A tryptophan on one helix of the target, an ArsR family transcriptional regulator from an unclassified Halogeometricum, marks the site facing the nanobody studied here. The structures are models, and every effect on binding is judged by computation from the predicted interface, with nothing measured.

Target sequence: MSMATDIAIATDKDHADILADVVGHPAGAPTVEELDYMCPNFDAEEIRRHLSTLQRAGIVQISELESVSSPSGSPTQFVKLTNDARERLNAEGLFPQEAWQRQYTAVEKPPRIKELEALPRPQS

Starting nanobody: QVQLVESGGGSVQAGGSLRLSCAASGSTFTLLAMAWFRQAPGKGREGVAVIRDGKPIYDAVKGRFTISQDNAKNTLYLQMNSLKPEDTAMYYCAALVLVPSSLNLGIPENYAYWGQGTQVTVSS

Folding the sequences together gives this model.
Amino acid sequence: MSMATDIAIATDKDHADILADVVGHPAGAPTVEELDYMCPNFDAEEIRRHLSTLQRAGIVQISELESVSSPSGSPTQFVKLTNDARERLNAEGLFPQEAWQRQYTAVEKPPRIKELEALPRPQS
Amino acid sequence: QVQLVESGGGSVQAGGSLRLSCAASGSTFTLLAMAWFRQAPGKGREGVAVIRDGKPIYDAVKGRFTISQDNAKNTLYLQMNSLKPEDTAMYYCAALVLVPSSLNLGIPENYAYWGQGTQVTVSS
């Protein structure tokens, strides 16, 4: 078992829904608010709980940009795959990125989510 | 890497039956969606039947074909009854491991893994 990545939990239904939206995001790095919109079966606390599990498993990383704040003044959190998870998902052939991007871009988005899509994103 | 191997194709008279099999290997994860597609000469691939998480969710030929899956062996079946000449086509097995809730499983471009196909020919 790699202490860095436990890829098996990526196949859980709830985790796969979240990961599809992380990978499908135009920048590959959605905010938590964008994920909450894209995953309507989860409330914000469920999204954060799942993200915490995925982060502990080495599948996602959560980053902040201090130049990008929420209305409350807190730094905006961005979610992206770790490099190790990306490599392992690709090696197992689990990663239909183009399909997930098509599904993400097909969702109708309100002005707030379009505003979030315009935010600068963390590098690497 | 996941490999899919179809078997069971062949020639049969109209009204006859065939049973297609698709053996999956090379994945340490459960294949959460599997499907049969078919392609007649000069036409695009069309969805025939889809099974997701062990449950059939689509059947293009209502009542004549039955999709089923042996979860323990990652083997997919298509029982084809009351065959007609218009069922003549190359039949393909397709699969996905990571299956977000929103993904349209009737679109062949959304599948990550494909077999080489098995020919079914139905004579009148």

Numbering runs sequentially along each chain, without an antibody scheme. Replacements are always in the nanobody, and each mutant is compared with the parent, the best design up to that point.

Leu32 in CDR1 only grazes the target's Thr11. What does Leu32Arg do? Predicted affinity is lower, and the mutant cannot be placed reliably. A long, charged side chain may find no suitable partner in this parent's pose.

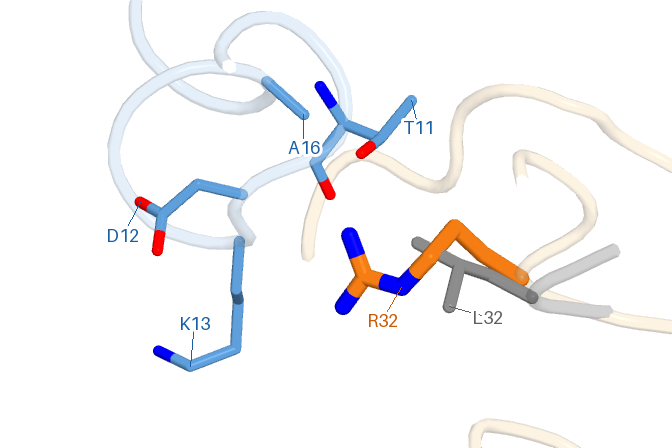
Leu32Arg laid onto the parent's pose near the target's Thr11, Lys13 and Ala16, with the old side chain gray, the new one orange and target residues blue. Dashes in these pictures mark polar contacts in a single prediction; some don't hold up in repeat predictions, and the text doesn't count them.

How does Asn104Asp fare, at a CDR3 position that just brushes the target's Gln103? Predicted affinity is about the same, although the pose is uncertain. Such a marginal contact probably contributes little, whether amide or acid. The parent stays.

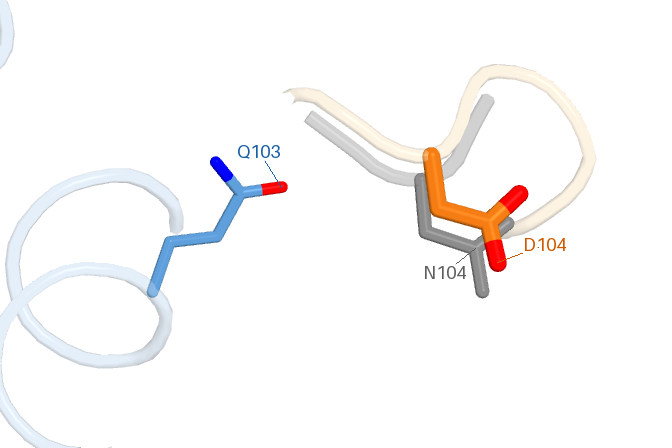
Asn104Asp beside the target's Gln103.

Ser102 in CDR3 makes a backbone hydrogen bond to the target's Gln103. What if it changes along with Asn104, in Ser102Phe/Asn104Asp? The pair lowers predicted affinity and yields no dependable pose. Since Asn104Asp alone changed little, the bulky ring may fit poorly among these particular neighbors.

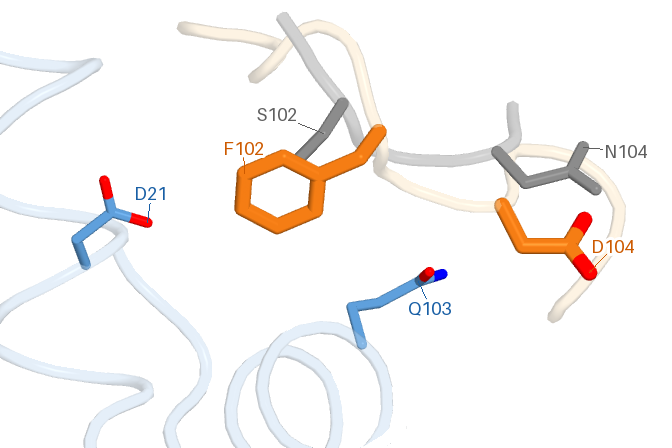
Ser102Phe/Asn104Asp near the target's Asp21 and Gln103.

What follows from Val99Ala, which trims a CDR3 residue in faint contact with the target's Ala16 and Asp17? Predicted affinity drops, and the placement is doubtful. Those faint contacts hardly explain the loss, though valine might help shape the loop.

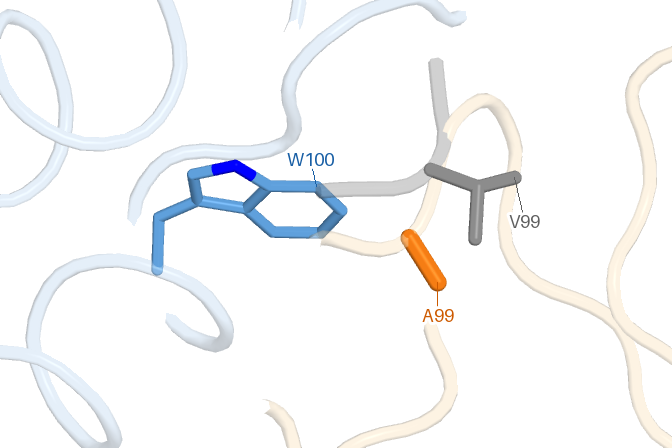
Val99Ala with the target's Trp100.

Leu98 in CDR3 rests against the target's Ala10, Thr11 and Leu94. How does Leu98Asp compare? Predicted affinity is lower, with no trustworthy structure. A carboxylate on this mostly nonpolar patch would likely give up water without gaining a partner.

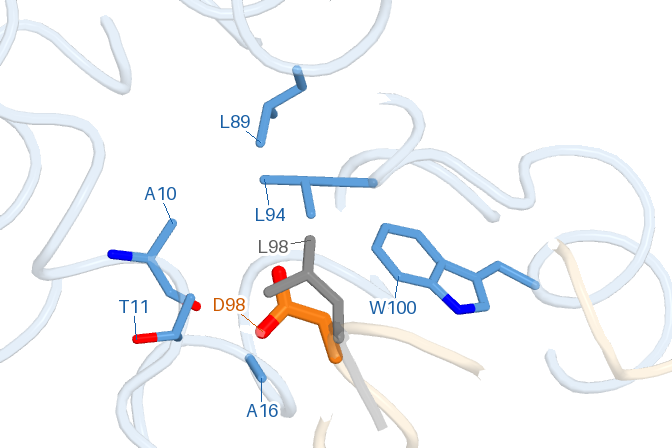
Leu98Asp laid onto the parent's pose among the target's Ala10, Thr11 and Leu94.

What is the effect of Asn110Phe, where the CDR3 asparagine touches the target's Ala99 and hydrogen-bonds to its Arg102? This mutant has lower predicted affinity and an unresolved pose. Phenylalanine cannot make the amide's hydrogen bond, which may account for the decline.

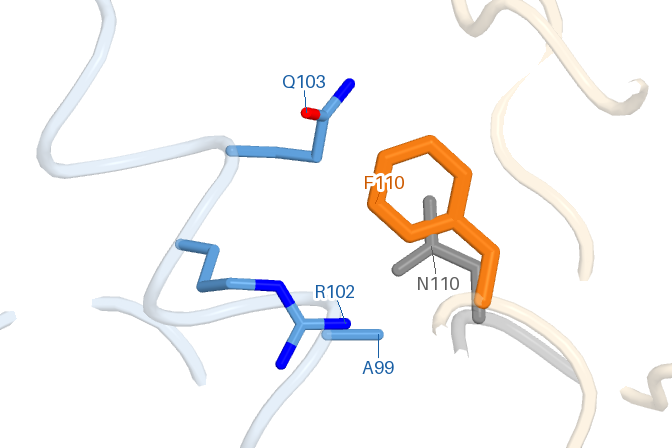
Asn110Phe laid onto the parent's pose by the target's Ala99, Arg102 and Gln103.

Ser101 in CDR3 hydrogen-bonds to the target's Asp17 through both backbone and side chain. What happens with Ser101Pro? Predicted affinity falls, and no clear binding mode emerges. Proline has neither a hydroxyl nor a backbone NH, so it presumably forfeits both ways of holding the acid.

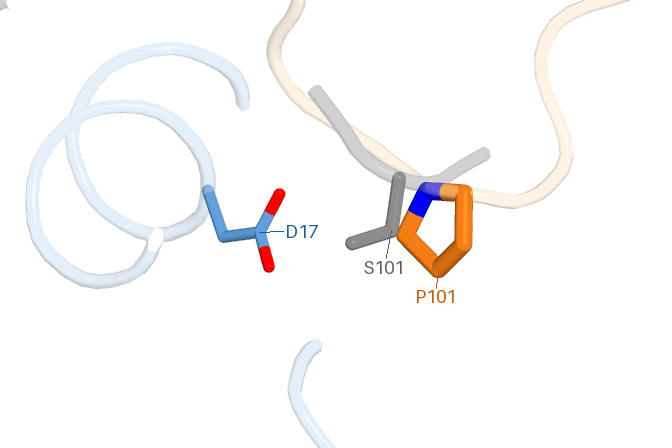
Ser101Pro laid onto the parent's pose next to the target's Asp17.

How does Ser102Glu do, in place of the serine whose backbone bonds to the target's Gln103? Again predicted affinity is lower and the pose unreliable. An added negative charge may be unwelcome on a target face that already carries Asp17 and Asp21.

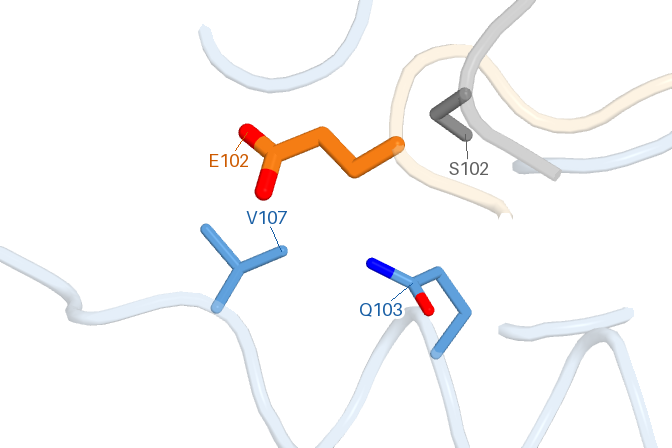
Ser102Glu near the target's Gln103 and Val107.

Next to that serine, Leu103 lies against the target's Trp100 and Gln103. What comes of Ser102Phe/Leu103Ile? Predicted affinity is far higher, and this mutant becomes the parent. The pose shifts, settling Phe102 among the target's Asp21, Gly24, Met38, Trp100, Gln103 and Tyr104, while Ile103 keeps the leucine's partners.

Elsewhere, the nanobody's Arg52 gains a salt bridge to the target's Asp17, Asp53 meets its Lys13, and Phe29 trades its Ala8 for Leu89. Leu98 leaves the target's Thr11, and Ser101 loses its backbone bond to Asp17. Burying the ring probably helps, but Phe102 fared poorly alongside Asp104, so the credit belongs to the pair.

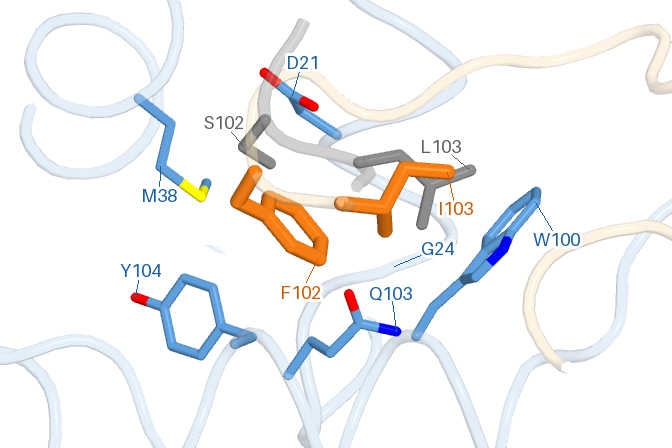
Ser102Phe/Leu103Ile, with the old binder laid onto the new pose, among the target's Asp21, Gly24, Met38, Trp100, Gln103 and Tyr104.

What does Ile103Lys do to the position now resting on the target's Trp100 and Gln103? Predicted affinity is far lower, and the model finds no convincing pose. A branched hydrocarbon likely covers the tryptophan better than a flexible, charged chain.

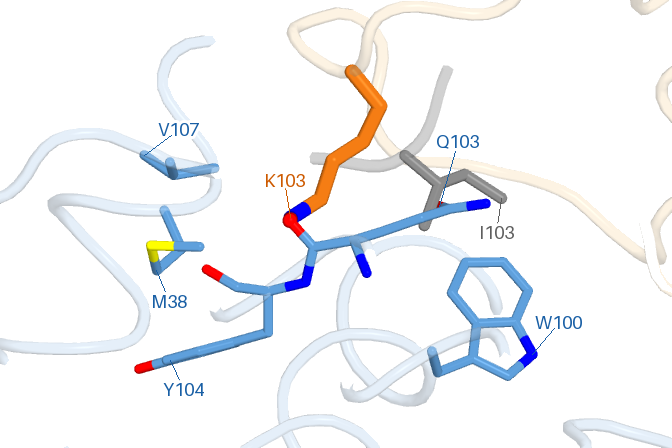
Ile103Lys near the target's Trp100, Gln103 and Tyr104.

Leu96 in CDR3 also contacts the target's Trp100 in this parent. How does Leu96Phe turn out? Predicted affinity drops steeply, leaving the placement uncertain. Both side chains are hydrophobic, so the ring's size or rigidity is the likelier problem.

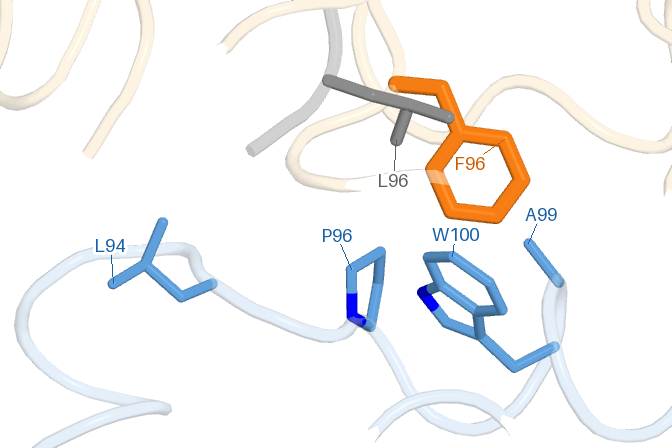
Leu96Phe by the target's Leu94, Pro96 and Trp100.

In CDR3, Pro100 sits against the target's Ala20 and Trp100, while Glu109 skims its Pro96 and Ala99. What about Pro100Gln/Glu109Trp? The result is much lower predicted affinity, without a credible pose. Losing proline's compact, rigid ring could be responsible, but so could the added tryptophan.

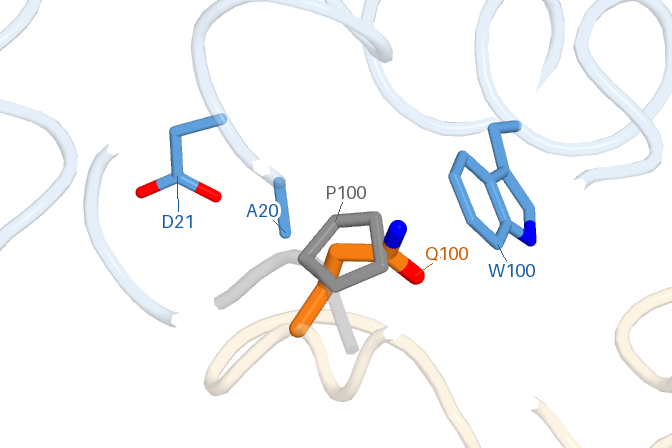
Pro100Gln laid onto the parent's pose near the target's Ala20, Asp21 and Trp100.

Leu32 now makes only slight contact with the target's Ala16. What does Leu32Arg do in this parent? Predicted affinity is higher, and the replacement is carried forward. Arg32 forms a salt bridge with the target's Asp17 and lies along Lys13 despite their like charges, while the nanobody's Asp53 loses its contact and salt bridge with that lysine. The same replacement lowered predicted affinity earlier, so the shifted pose probably gives a polar side chain useful partners here.

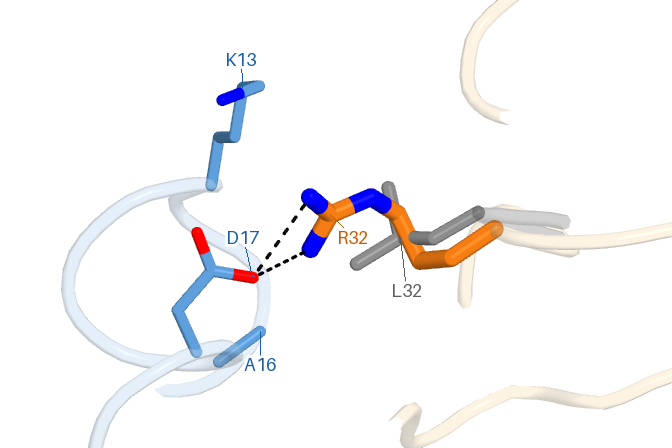
Leu32Arg with the target's Lys13, Ala16 and Asp17.

How does Arg32His compare, replacing the arginine that contacts the target's Lys13 and Asp17? Predicted affinity is essentially unchanged, and Arg32 is kept. His32 hydrogen-bonds to the target's Thr11 backbone and touches Lys13 and Ala16. The nanobody's Asp53 regains its salt bridge to Lys13, though Arg52 also comes near that positive charge. The two networks seem roughly equivalent, so a salt bridge from position 32 appears dispensable.

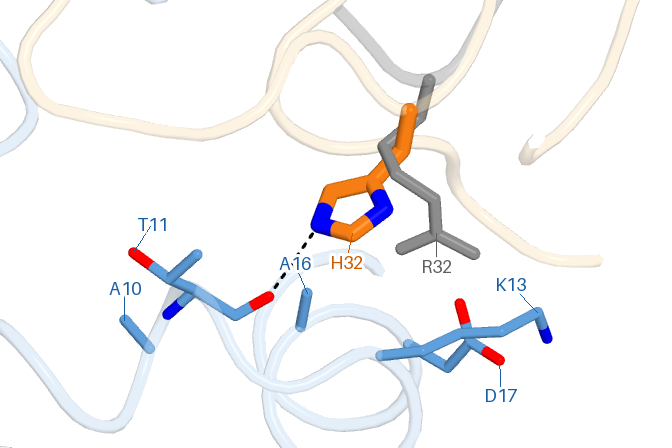
Arg32His among the target's Thr11, Lys13, Ala16 and Asp17.

Phe29 in CDR1 covers the target's Ala10, Thr11, Leu89 and Glu92, and Ser101 now hydrogen-bonds to its Asp21 and the Met38 backbone. What does Phe29Val/Ser101Asn bring? Predicted affinity declines. Val29 reaches only Thr11 and Glu92, and Asn101 keeps the Asp21 bonds but loses the one to Met38. The nanobody's Leu96 gains contact with the target's Trp100, apparently too little to compensate. Either replacement could explain the drop.

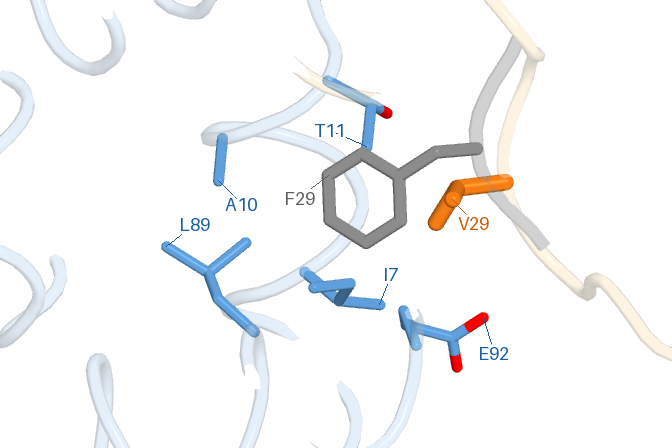
Phe29Val near the target's Ala10, Thr11, Leu89 and Glu92.

What happens in Pro100Asp/Ser101Phe, which alters the proline on the target's Ala20 and Trp100 and the serine bonded to its Asp21 and Met38? Predicted affinity is far lower, and the pose cannot be trusted. Aspartate would bring a charge near the target's acids and phenylalanine removes a hydroxyl, so both are plausible causes.

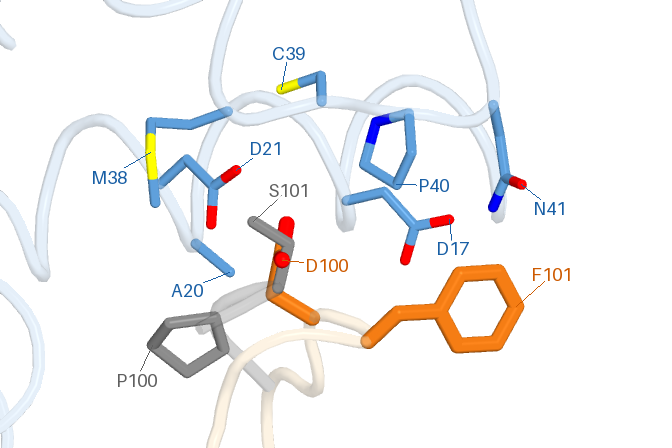
Pro100Asp/Ser101Phe laid onto the parent's pose near the target's Asp17, Ala20, Asp21 and Met38.

Phe102 nestles among the target's Asp21, Gly24, Met38, Trp100, Gln103 and Tyr104. What is the effect of Phe102Leu? Predicted affinity falls sharply, with no well-defined pose. This single replacement suggests that hydrophobicity is not enough, and that the pocket in this pose favors a broad aromatic ring.

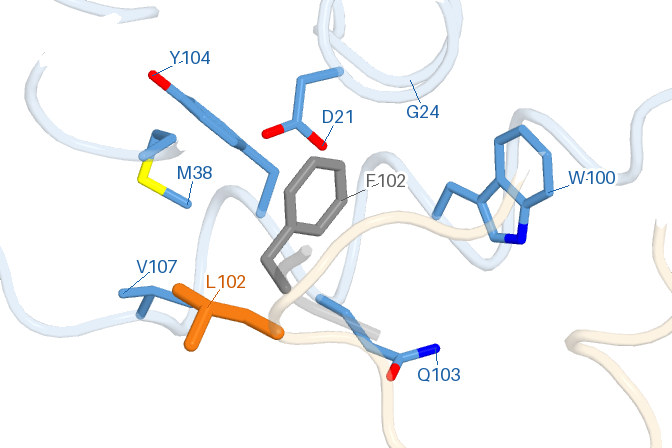
Phe102Leu laid onto the parent's pose among the target's Gly24, Met38, Trp100 and Tyr104.

Leu98 now lies on the target's Ala16, Ala20 and Phe95, near Pro100 on its Ala20 and Trp100. How does Leu98Glu/Pro100Thr fare? Predicted affinity is much lower, and the complex is modelled without confidence. Both replacements put polar groups on a nonpolar surface. Their shares cannot be separated, although the result agrees with Leu98Asp.

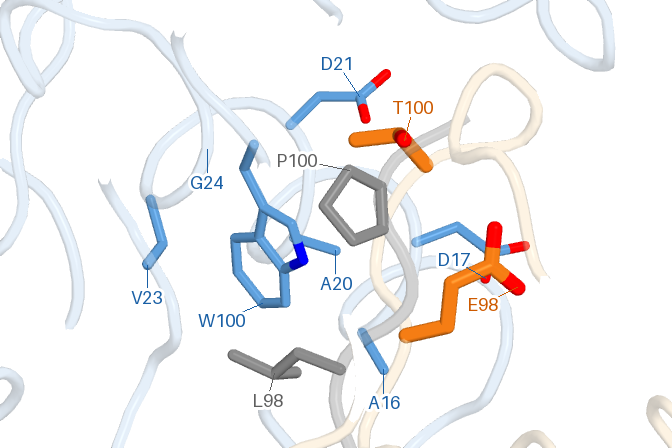
Leu98Glu/Pro100Thr laid onto the parent's pose by the target's Ala16, Ala20 and Trp100.

The best design overall is Leu32Arg/Ser102Phe/Leu103Ile, with a confidently modelled interface and far higher predicted affinity than the starting nanobody.

Final nanobody: QVQLVESGGGSVQAGGSLRLSCAASGSTFTLRAMAWFRQAPGKGREGVAVIRDGKPIYDAVKGRFTISQDNAKNTLYLQMNSLKPEDTAMYYCAALVLVPSFINLGIPENYAYWGQGTQVTVSS

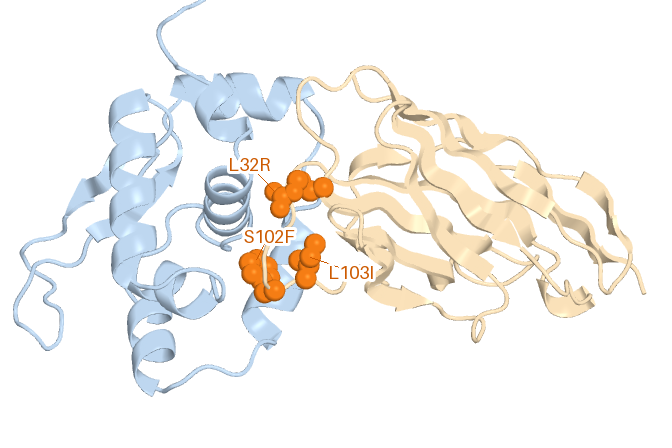
The whole final complex, with the target pale blue, the nanobody pale orange and the side chains that differ from the start as orange spheres.

For this target, the predictions favor a CDR3 that fits closely around the target's Trp100. That means aromatic Phe102 in the pocket by the target's Gly24, Met38 and Tyr104, with Ile103 beside it and nonpolar Leu98 and Pro100 over the target's Ala20. In CDR1, Phe29 covers the patch at the target's Ala10 and Leu89. Pro100 and Phe29 were changed only in pairs, so their individual importance is less certain.

Around this core, the models favor polar partners: Ser101 for the target's Asp21, Arg52 for its Asp17, and arginine or histidine at nanobody position 32 once Phe102 and Ile103 are present. Thr28 and Tyr113 add hydrogen bonds at the target's Glu92, and Asn104 and Asn110 at its Gln103. The predictions argue against acids at nanobody positions 98 and 102, lysine at 103, proline at 101, phenylalanine at 96 or 110, and smaller side chains in place of Val99 or Phe102.